Designing a minibinder against ribosomal protein uS5c

Target, small ribosomal subunit protein uS5c from Ochrophyta (possibly one domain of it): MVQEKNTNRNNNRANTNWVRKVVKVRRITKVVKGGKKLRFGALVIIGNEKGLVGVGVGKADDVVEAVKKAANDGRRNLIMVPLTKTFSIPHVSTGQFGASNVLLKPASAGSGVIAGGSVRTLLEAAGVQNIMAKQLGSNNLLNNARATVCALQALKTLK

Starting design, a 78-residue minibinder: SEFEGLSLEELIRRFEELAEKLQKGPISAEDFDKLIELLIRIGNKSPTAMYYYAPLLAKIKKKYKEQLAEEERRRRHQ

Here is the predicted structure of the unmutated complex.
């Protein structure tokens, strides 16, 4: 009974470095006829660390299924971040979503990702290595992630 | 979070300890939320381990759901 646990040797191009980071799973209690129903809501960030990143949400009766739905949602909403040669962004940008406001500033090589919460997770999944991010409003994880996407989508590619 | 920076091994140990506690006694909303957070952090380090441990969370969810239903019945008869 031998099991192969290493999927990388199966197909080299199939191992395209996709990361899936579950930011949060919360309980959802719904009042239905006959009592209460317990479900889960998942917030997931998916990216390839090479400029592609997405934010997704999903709900299900089971945590694994909620995470799977959220990951699929993220894959449908991928954006491309125009990474500089130092794995930063080309210029300052801001984004808003709901009460969340996120400011992104380029940083020099070696600075690291100076960000917290879902903003940090999203930038890392996108492959950003040198950036400063400031959360200027709400601490809501989903809205901060979506505000960060807005800021990233506003980036201009100079050619 | 109290789980920040823990290794995969430490996250798994805490998950197993909390799961055992919740199987033996009453389940608080706080402890159930901690169990969920532990599973998420395990899964972020090892998706395979998340898949392995998810059935245990599902078992505890079933117990918690039954506990909530019993508490509702008692409340109605007050």
């Amino acid at each position: 009974m031998v099991q192969e646990k290493n999927t990388n040797r199966n197909n080299n191009r199939a191992n395209t470095n996709w990361v899936r980071k579950v930011v949060k799973v919360r309980r959802i209690t719904k009042v239905v006829k006959g009592g209460k129903k317990l479900r889960f809501g998942a917030l997931v960030i998916i990216g390839n660390e090479k400029g592609l990143v997405g934010v997704g949400v999903g709900k299900a009766d089971d945590v694994v299924e909620a995470v799977k739905k959220a990951a699929n949602d993220g894959r449908r909403n991928l954006i491309m971040v125009p990474l500089t040669k130092t794995f930063s962004i080309p210029h300052v940008s801001t984004g808003q979503f709901g009460a969340s406001n996120v400011l992104l500033k380029p940083a020099s090589a070696g600075s690291g990702v100076i960000a917290g919460g879902s903003v940090r997770t999203l930038l890392e999944a996108a492959g950003v290595q040198n950036i400063m991010a400031k959360q200027l409003g709400s601490n809501n994880l989903l809205n901060n992630a979506r505000a960060t996407v807005c800021a990233l989508q506003a980036l201009k590619t100079l050619k | 979070s109290e789980f920040e920076g823990l290794s995969l091994e430490e996250l798994i140990r805490r998950f197993e300890e909390l799961a055992e506690k919740l199987q033996k006694g009453p389940i608080s909303a706080e402890d159930f939320d901690k169990l969920i957070e532990l599973l998420i952090r395990i899964g972020n380090k090892s998706p395979t381990a998340m898949y392995y441990y998810a059935p245990l969370l599902a078992k505890i969810k079933k117990k918690y759901k039954e506990q909530l239903a019993e508490e509702e019945r008692r409340r109605r008869h007050q």

The site combined a strand surface of the target (Lys21, Val22, Lys24, Val25, Arg27, Leu38 and Phe40) with a loop at Asp61 and a helix bearing Val63 and Val64. It offered hydrophobic side chains interspersed with charges, and the binder met it with its second and third helices. All structures and outcomes here were computed, with each verdict resting on a score for a predicted interface and none on an experiment.

Each variant was made from the best design up to that point, the incumbent, and compared with it. Below, target residues are labelled as such, and all others belong to the binder.

Variant 1. Four swaps came together: Leu39 to Phe and Ile40 to Leu in helix 2, and Met50 to Ser and Tyr51 to Gln in helix 3. Leu39 had rested on target Val63, Ile40 on target Val22, Lys24 and Val25, and Tyr51 on target Val64, while Met50 had grazed target Arg20, Val63 and Val67. The variant scored far below the starting design. It had no reliable placement on the target. Putting smaller polar residues at 50 and 51 may have removed useful hydrophobic surface, but the four effects could not be separated.

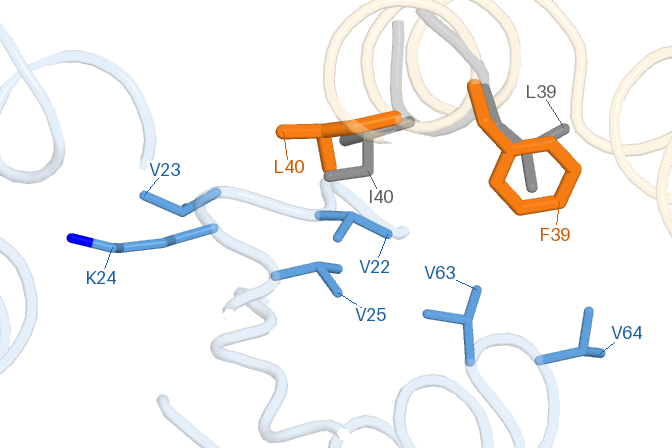
Ile40 to Leu and Leu39 to Phe beside target Val22, Val25, Val63 and Val64, with old side chains in gray, new ones in orange and target residues in blue. These views use one predicted model apiece and draw its polar contacts as dashes; some don't hold up in repeat predictions, and the text doesn't count them.

Variant 2. Gly25, a loop residue with no consistent contact with the target, was changed to Ser. The modelled interaction got weaker, and the binder's position became uncertain. Contacts did not explain this. Glycine can adopt backbone angles that are costly for other residues, so the loop may have needed it to position the neighbouring helices.

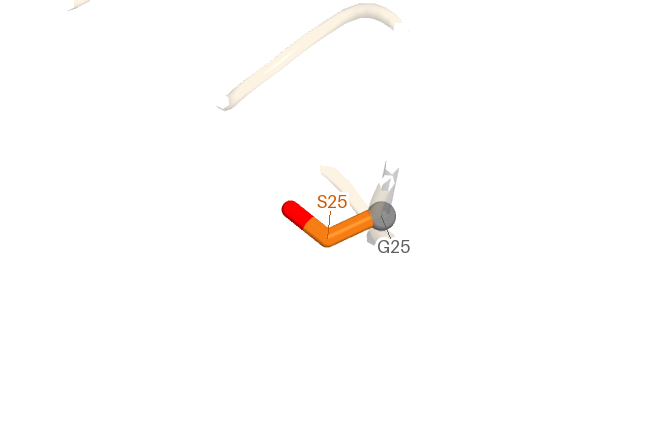
Gly25 to Ser, overlaid on the incumbent's pose, with no target residue near enough to draw.

Variant 3. Leu39 went to His and Ala54, in helix 3, to Ile. The leucine had leaned on target Val63, and the alanine had only brushed target Val64. The pair was predicted to be very harmful. No dependable complex emerged. A polar imidazole is a poor partner for valine, and a branched isoleucine may have crowded the space that alanine had occupied; either could have been responsible.

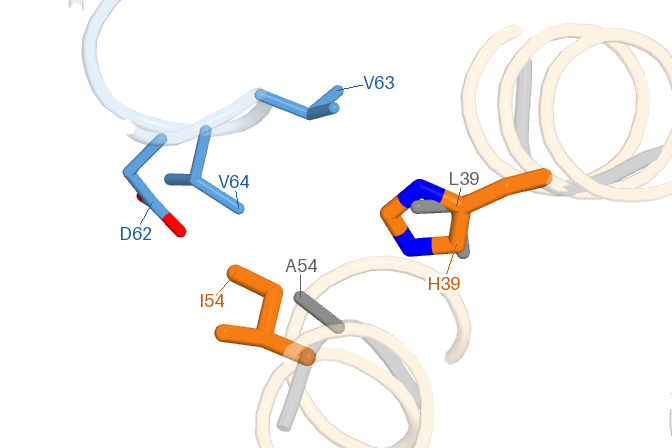
Leu39 to His and Ala54 to Ile, overlaid on the incumbent's pose near target Asp62, Val63 and Val64.

Variant 4. The swaps were Asp33 to Glu in helix 2 and Lys61 to Arg in helix 3. Asp33 had lain against target Arg27 and formed a salt bridge with it. Lys61 had packed against target Leu38 and Phe40 and hydrogen-bonded to the backbone of target Leu38 and Asp61. By the score, this variant was far inferior. It could not be placed with confidence even though both charges were preserved. Reach and shape probably mattered, since glutamate is longer than aspartate and arginine ends in a broad, flat group that may not fit where a compact amine does.

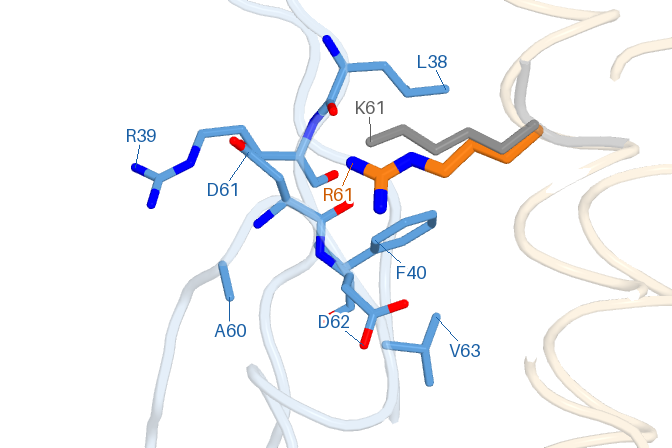
Lys61 to Arg, overlaid on the incumbent's pose beside target Leu38, Phe40 and Asp61.

Variant 5. Asp33, the salt-bridge partner of target Arg27, became Asn, and Tyr64, which had lain against target Leu38 from helix 3, became Glu. The modelled interaction got much weaker. The prediction gave no trustworthy arrangement of the two chains. One swap removed a charge pair and the other put a carboxylate where a ring had covered a leucine, and their shares of the loss were unknown.

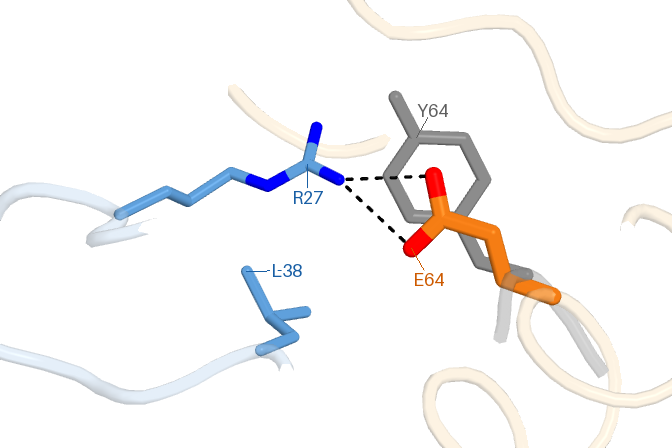
Tyr64 to Glu with target Arg27 and Leu38.

Variant 6. In helix 2, Phe32 was swapped to Met and Asn44 to Asp. Phe32 had sat against target Arg27 and Phe40. Asn44 had touched target Lys21 and Val22 and hydrogen-bonded to the backbone of the latter. The result fell far below the incumbent in score, without a well-defined pose. Aspartate lacks the amide hydrogens with which asparagine can bond to a backbone carbonyl, and methionine lacks a rigid aromatic face, so both were plausible causes.

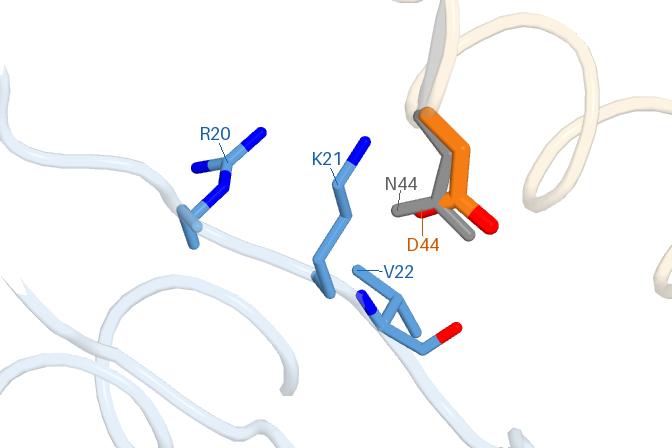
Asn44 to Asp, overlaid on the incumbent's pose next to target Arg20, Lys21 and Val22.

Variant 7. Ala58 in helix 3, which had made no regular contact with the target, was changed to Lys. This swap was predicted to be very helpful, and the variant became the incumbent. Lys58 formed a salt bridge with target Asp62, while Ile40 lost its contact with target Lys24. The long, positive side chain apparently reached an acidic loop residue that alanine could not, and because the swap came alone, the gain could be assigned to it.

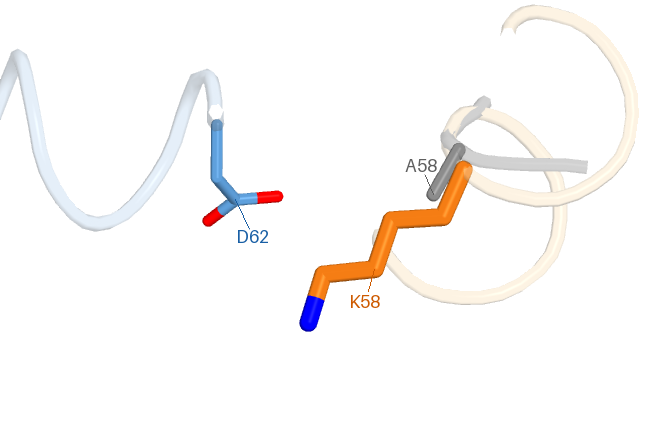
Ala58 to Lys with target Asp62.

Variant 8. Lys45 at the end of helix 2 went to Glu, and Met50 to Ile. Lys45 had had no lasting target contact, and Met50 only glancing ones with target Arg20, Val63 and Val67. The variant proved far inferior by the score. Its docking was uncertain, and such slight original contacts explained little. The charge reversal, or an isoleucine branching close to the helical backbone, may have disturbed the binder's own structure.

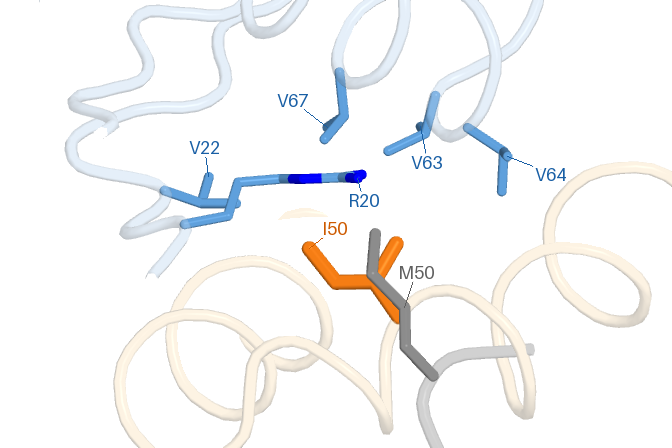
Met50 to Ile near target Arg20, Val22, Val63, Val64 and Val67.

Variant 9. Helix 3 received four swaps: Tyr51 to Gln, Lys58 to Pro, Lys61 to Tyr and Tyr64 to Gln. Tyr51 had packed against target Val64, and Lys58 had paired with target Asp62. Lys61 had held its backbone hydrogen bonds and its packing at target Leu38, Phe40 and Asp61, while Tyr64 had just skimmed target Arg27 and Leu38. Together the swaps were predicted to be severely harmful, and no credible pose remained. Proline was an obvious suspect, since it cannot form the salt bridge and tends to break a helix, but it was not tested alone.

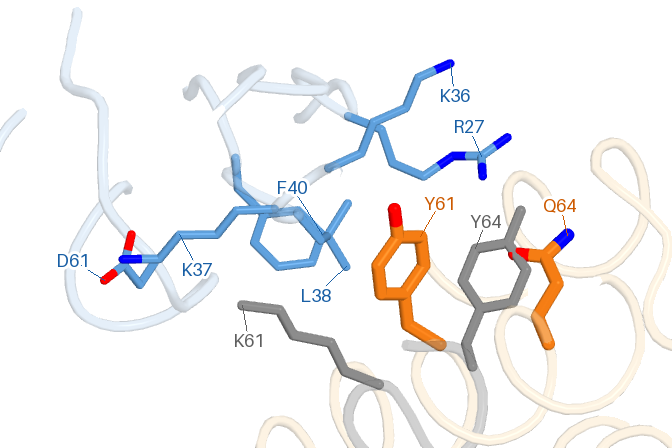
Lys61 to Tyr and Tyr64 to Gln near target Arg27, Leu38, Phe40 and Asp61.

Variant 10. Ala29, near the start of helix 2 and in only faint contact with target Arg27, became Leu. The variant scored far below the incumbent. Leu29 did pack against target Arg27, but Asn44, at the other end of the helix, stopped packing against target Val22. The added bulk may have tilted the helix, gaining one contact at the expense of the overall fit.

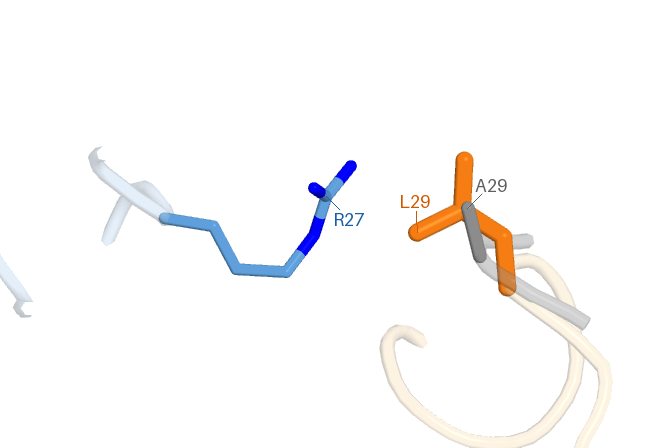
Ala29 to Leu with target Arg27.

Variant 11. Leu57 in helix 3 went to Phe, and Lys61 to Arg. Leu57 had rested on target Val63; Lys61 had packed against target Leu38 and Phe40 and bonded to the backbone of target Leu38 and Asp61. The modelled interaction became much weaker. Phe57 touched both target Phe40 and Val63, and packing was gained elsewhere, including Phe32 on target Leu38 and Leu68 on target Lys36. Arg61 kept the lysine's packing and the bond to target Asp61 but lost the one to target Leu38. As in variant 4, arginine may have fitted this backbone site poorly, and the added packing did not compensate.

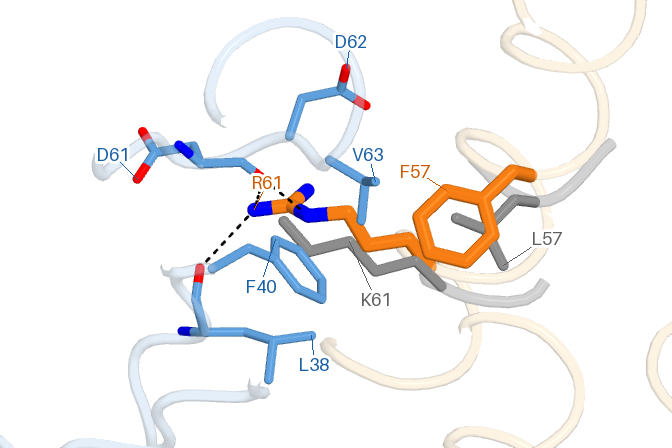
Lys61 to Arg and Leu57 to Phe among target Leu38, Phe40, Asp61 and Val63.

Variant 12. Leu57 was changed to Phe and Lys61 to Gln, starting from the same contacts: target Val63 for the leucine, and target Leu38, Phe40 and Asp61 for the lysine. This variant was far superior by the score and took over as the incumbent. The binder shifted on the target. Phe57 stayed on target Val63, while Gln61 lay against target Asp62 and hydrogen-bonded both to it and to the backbone of target Val63. Ile36 gained packing on target Val63, Lys58 on target Val64, and Asn44 gained a backbone hydrogen bond to target Lys21. Packing was lost between Phe32 and target Arg27 and between Asn44 and target Val22.

Variants 11 and 12 differed only at position 61, so glutamine was clearly favored over arginine alongside Phe57. Its compact amide, able to donate and accept hydrogen bonds, probably suited the start of the target helix. What Phe57 itself contributed remained unknown.

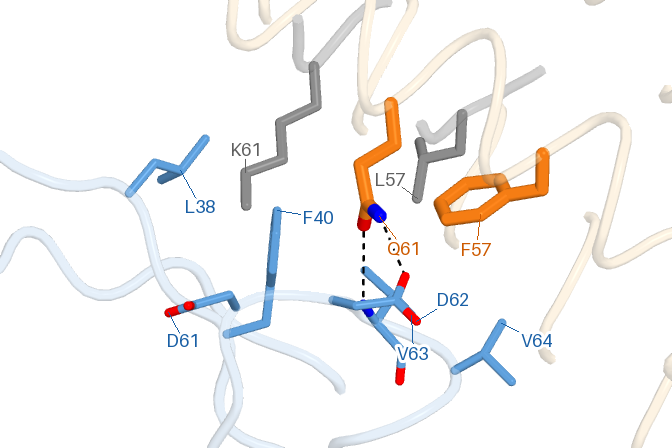
Lys61 to Gln and Leu57 to Phe with target Leu38, Phe40, Asp62, Val63 and Val64.

Variant 13. The swaps were Leu22 to Phe in helix 1, Leu39 to Phe, Met50 to Tyr and Tyr64 to Phe. Leu22 had made no steady target contact. Leu39 had now only grazed target Val64, and Met50 target Arg20 and Val67, while Tyr64 had packed against target Arg27 and Leu38 and hydrogen-bonded to the arginine. The modelled interaction got stronger, and all four swaps were carried forward.

Phe39 packed against target Val64 and Tyr50 against target Arg20. Phe64 kept only target Leu38, and Phe22 still had no stable partner on the target. Phe32 regained target Arg27, while Lys58 lost its packing on target Asp62 and Lys65 a bond to the backbone of target Leu38. The larger rings at 39 and 50 may have filled gaps in the shifted pose, though no swap was isolated. Phe39 had also appeared in variant 1, with different companions and on a different incumbent.

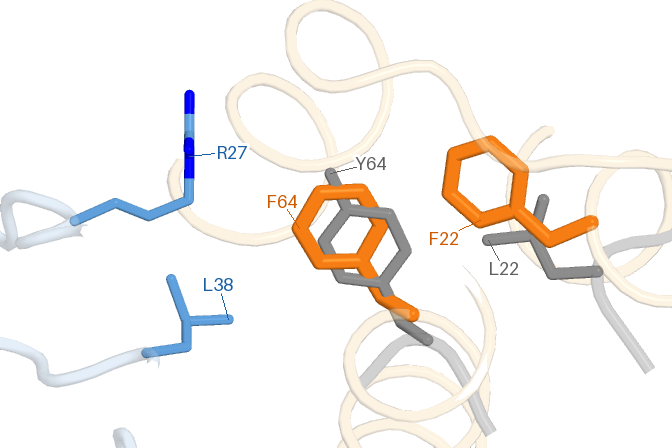
Tyr64 to Phe and Leu22 to Phe, with target Arg27 and Leu38.

Variant 14. Asn44 alone was changed to Tyr. It had packed against target Lys21, shared a backbone hydrogen bond with it, and bonded to the backbone of target Val22. The swap was predicted to be strongly harmful. Tyr44 still touched and hydrogen-bonded to target Lys21, but the backbone bonds were gone. Tyr50 also left target Arg20 and Gln61 lost its bond to target Asp62, although Leu68 gained contact with target Leu38. A small neutral amide seemed to suit this strand, which would also fit the result with Asp44 in variant 6.

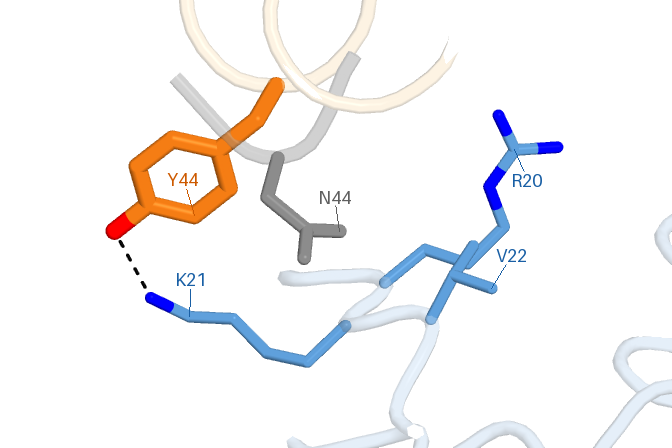
Asn44 to Tyr beside target Arg20, Lys21 and Val22.

Variant 15. Ile40 became Ala and Tyr51 became Glu. Ile40 had covered target Val22 and Val25, whereas Tyr51 no longer had a regular target contact. The pair was predicted to be harmless but brought no clear gain, so the incumbent stayed. Ala40 retained only target Val22, and Glu51 made no steady contact. Unless the two effects cancelled, this pose depended little on bulk at 40 or a ring at 51.

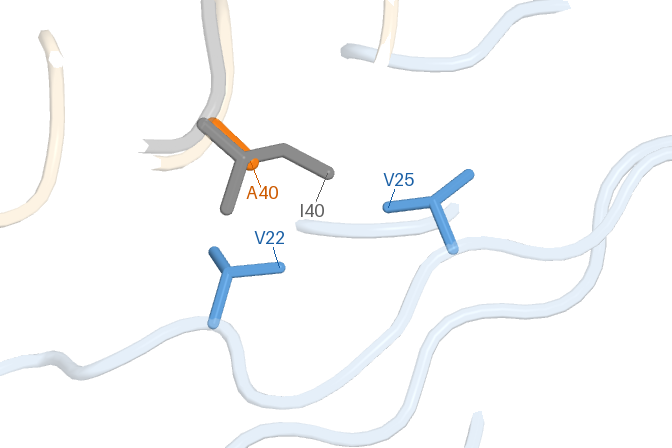
Ile40 to Ala with target Val22 and Val25.

Variant 16. Asp33 was swapped to Tyr and Phe64 back to Tyr. Asp33 had packed and formed a salt bridge with target Arg27, and Phe64 had rested on target Leu38. The variant scored about level with the incumbent and was not kept. Tyr33 hardly reached target Arg27, while Tyr64 stayed on target Leu38. Phe32 lost target Arg27 and Gln61 lost target Phe40, but Lys65 bonded to the backbone of target Leu38 and Arg76 touched target Gly34. The salt bridge thus appeared dispensable here, perhaps because the new contacts offset its loss.

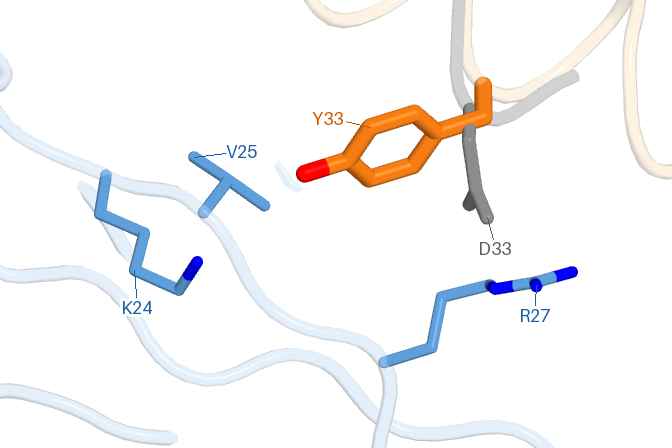
Asp33 to Tyr near target Lys24, Val25 and Arg27.

The best design overall was variant 13, which scored far above the start and had a confidently predicted interface. It carried Lys58 from variant 7, Phe57 and Gln61 from variant 12, and its own Phe22, Phe39, Tyr50 and Phe64.

Final sequence: SEFEGLSLEELIRRFEELAEKFQKGPISAEDFDKLIELFIRIGNKSPTAYYYYAPLFKKIQKKFKEQLAEEERRRRHQ

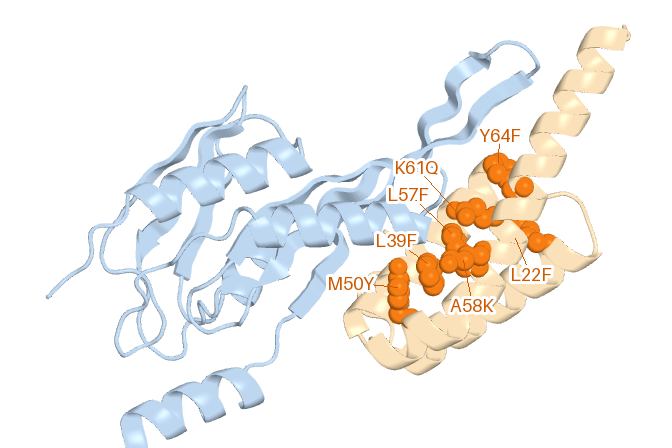
The whole final complex, with the target in pale blue, the binder in pale orange and the side chains that differ from the start as orange spheres.

For this target, the predictions favored a hydrophobic face held in place by a few well-fitted polar groups. Phe32, Ile36, Phe39 and Phe57 covered target Val25, Phe40, Val63 and Val64. An aromatic ring at 64, either Phe or Tyr, lay on target Leu38, and Tyr50 met target Arg20. The polar anchors were neutral amides: Asn44 at the backbone of target Lys21 and Val22, and Gln61 at target Asp62 and Val63. Lysine was favored over alanine at 58, where it first paired with target Asp62 and finally packed against target Val64. Positions 33, 40 and 51 appeared more tolerant in the final pose.

The predictions argued against Ser in place of Gly25, Leu at 29, Tyr at 44 and Arg at 61. With less certainty, because these swaps came in groups, they also disfavored proline within helix 3 and polar side chains at 39 and 64. Added packing was no guarantee of a better score when backbone hydrogen bonds to the target were lost along the way.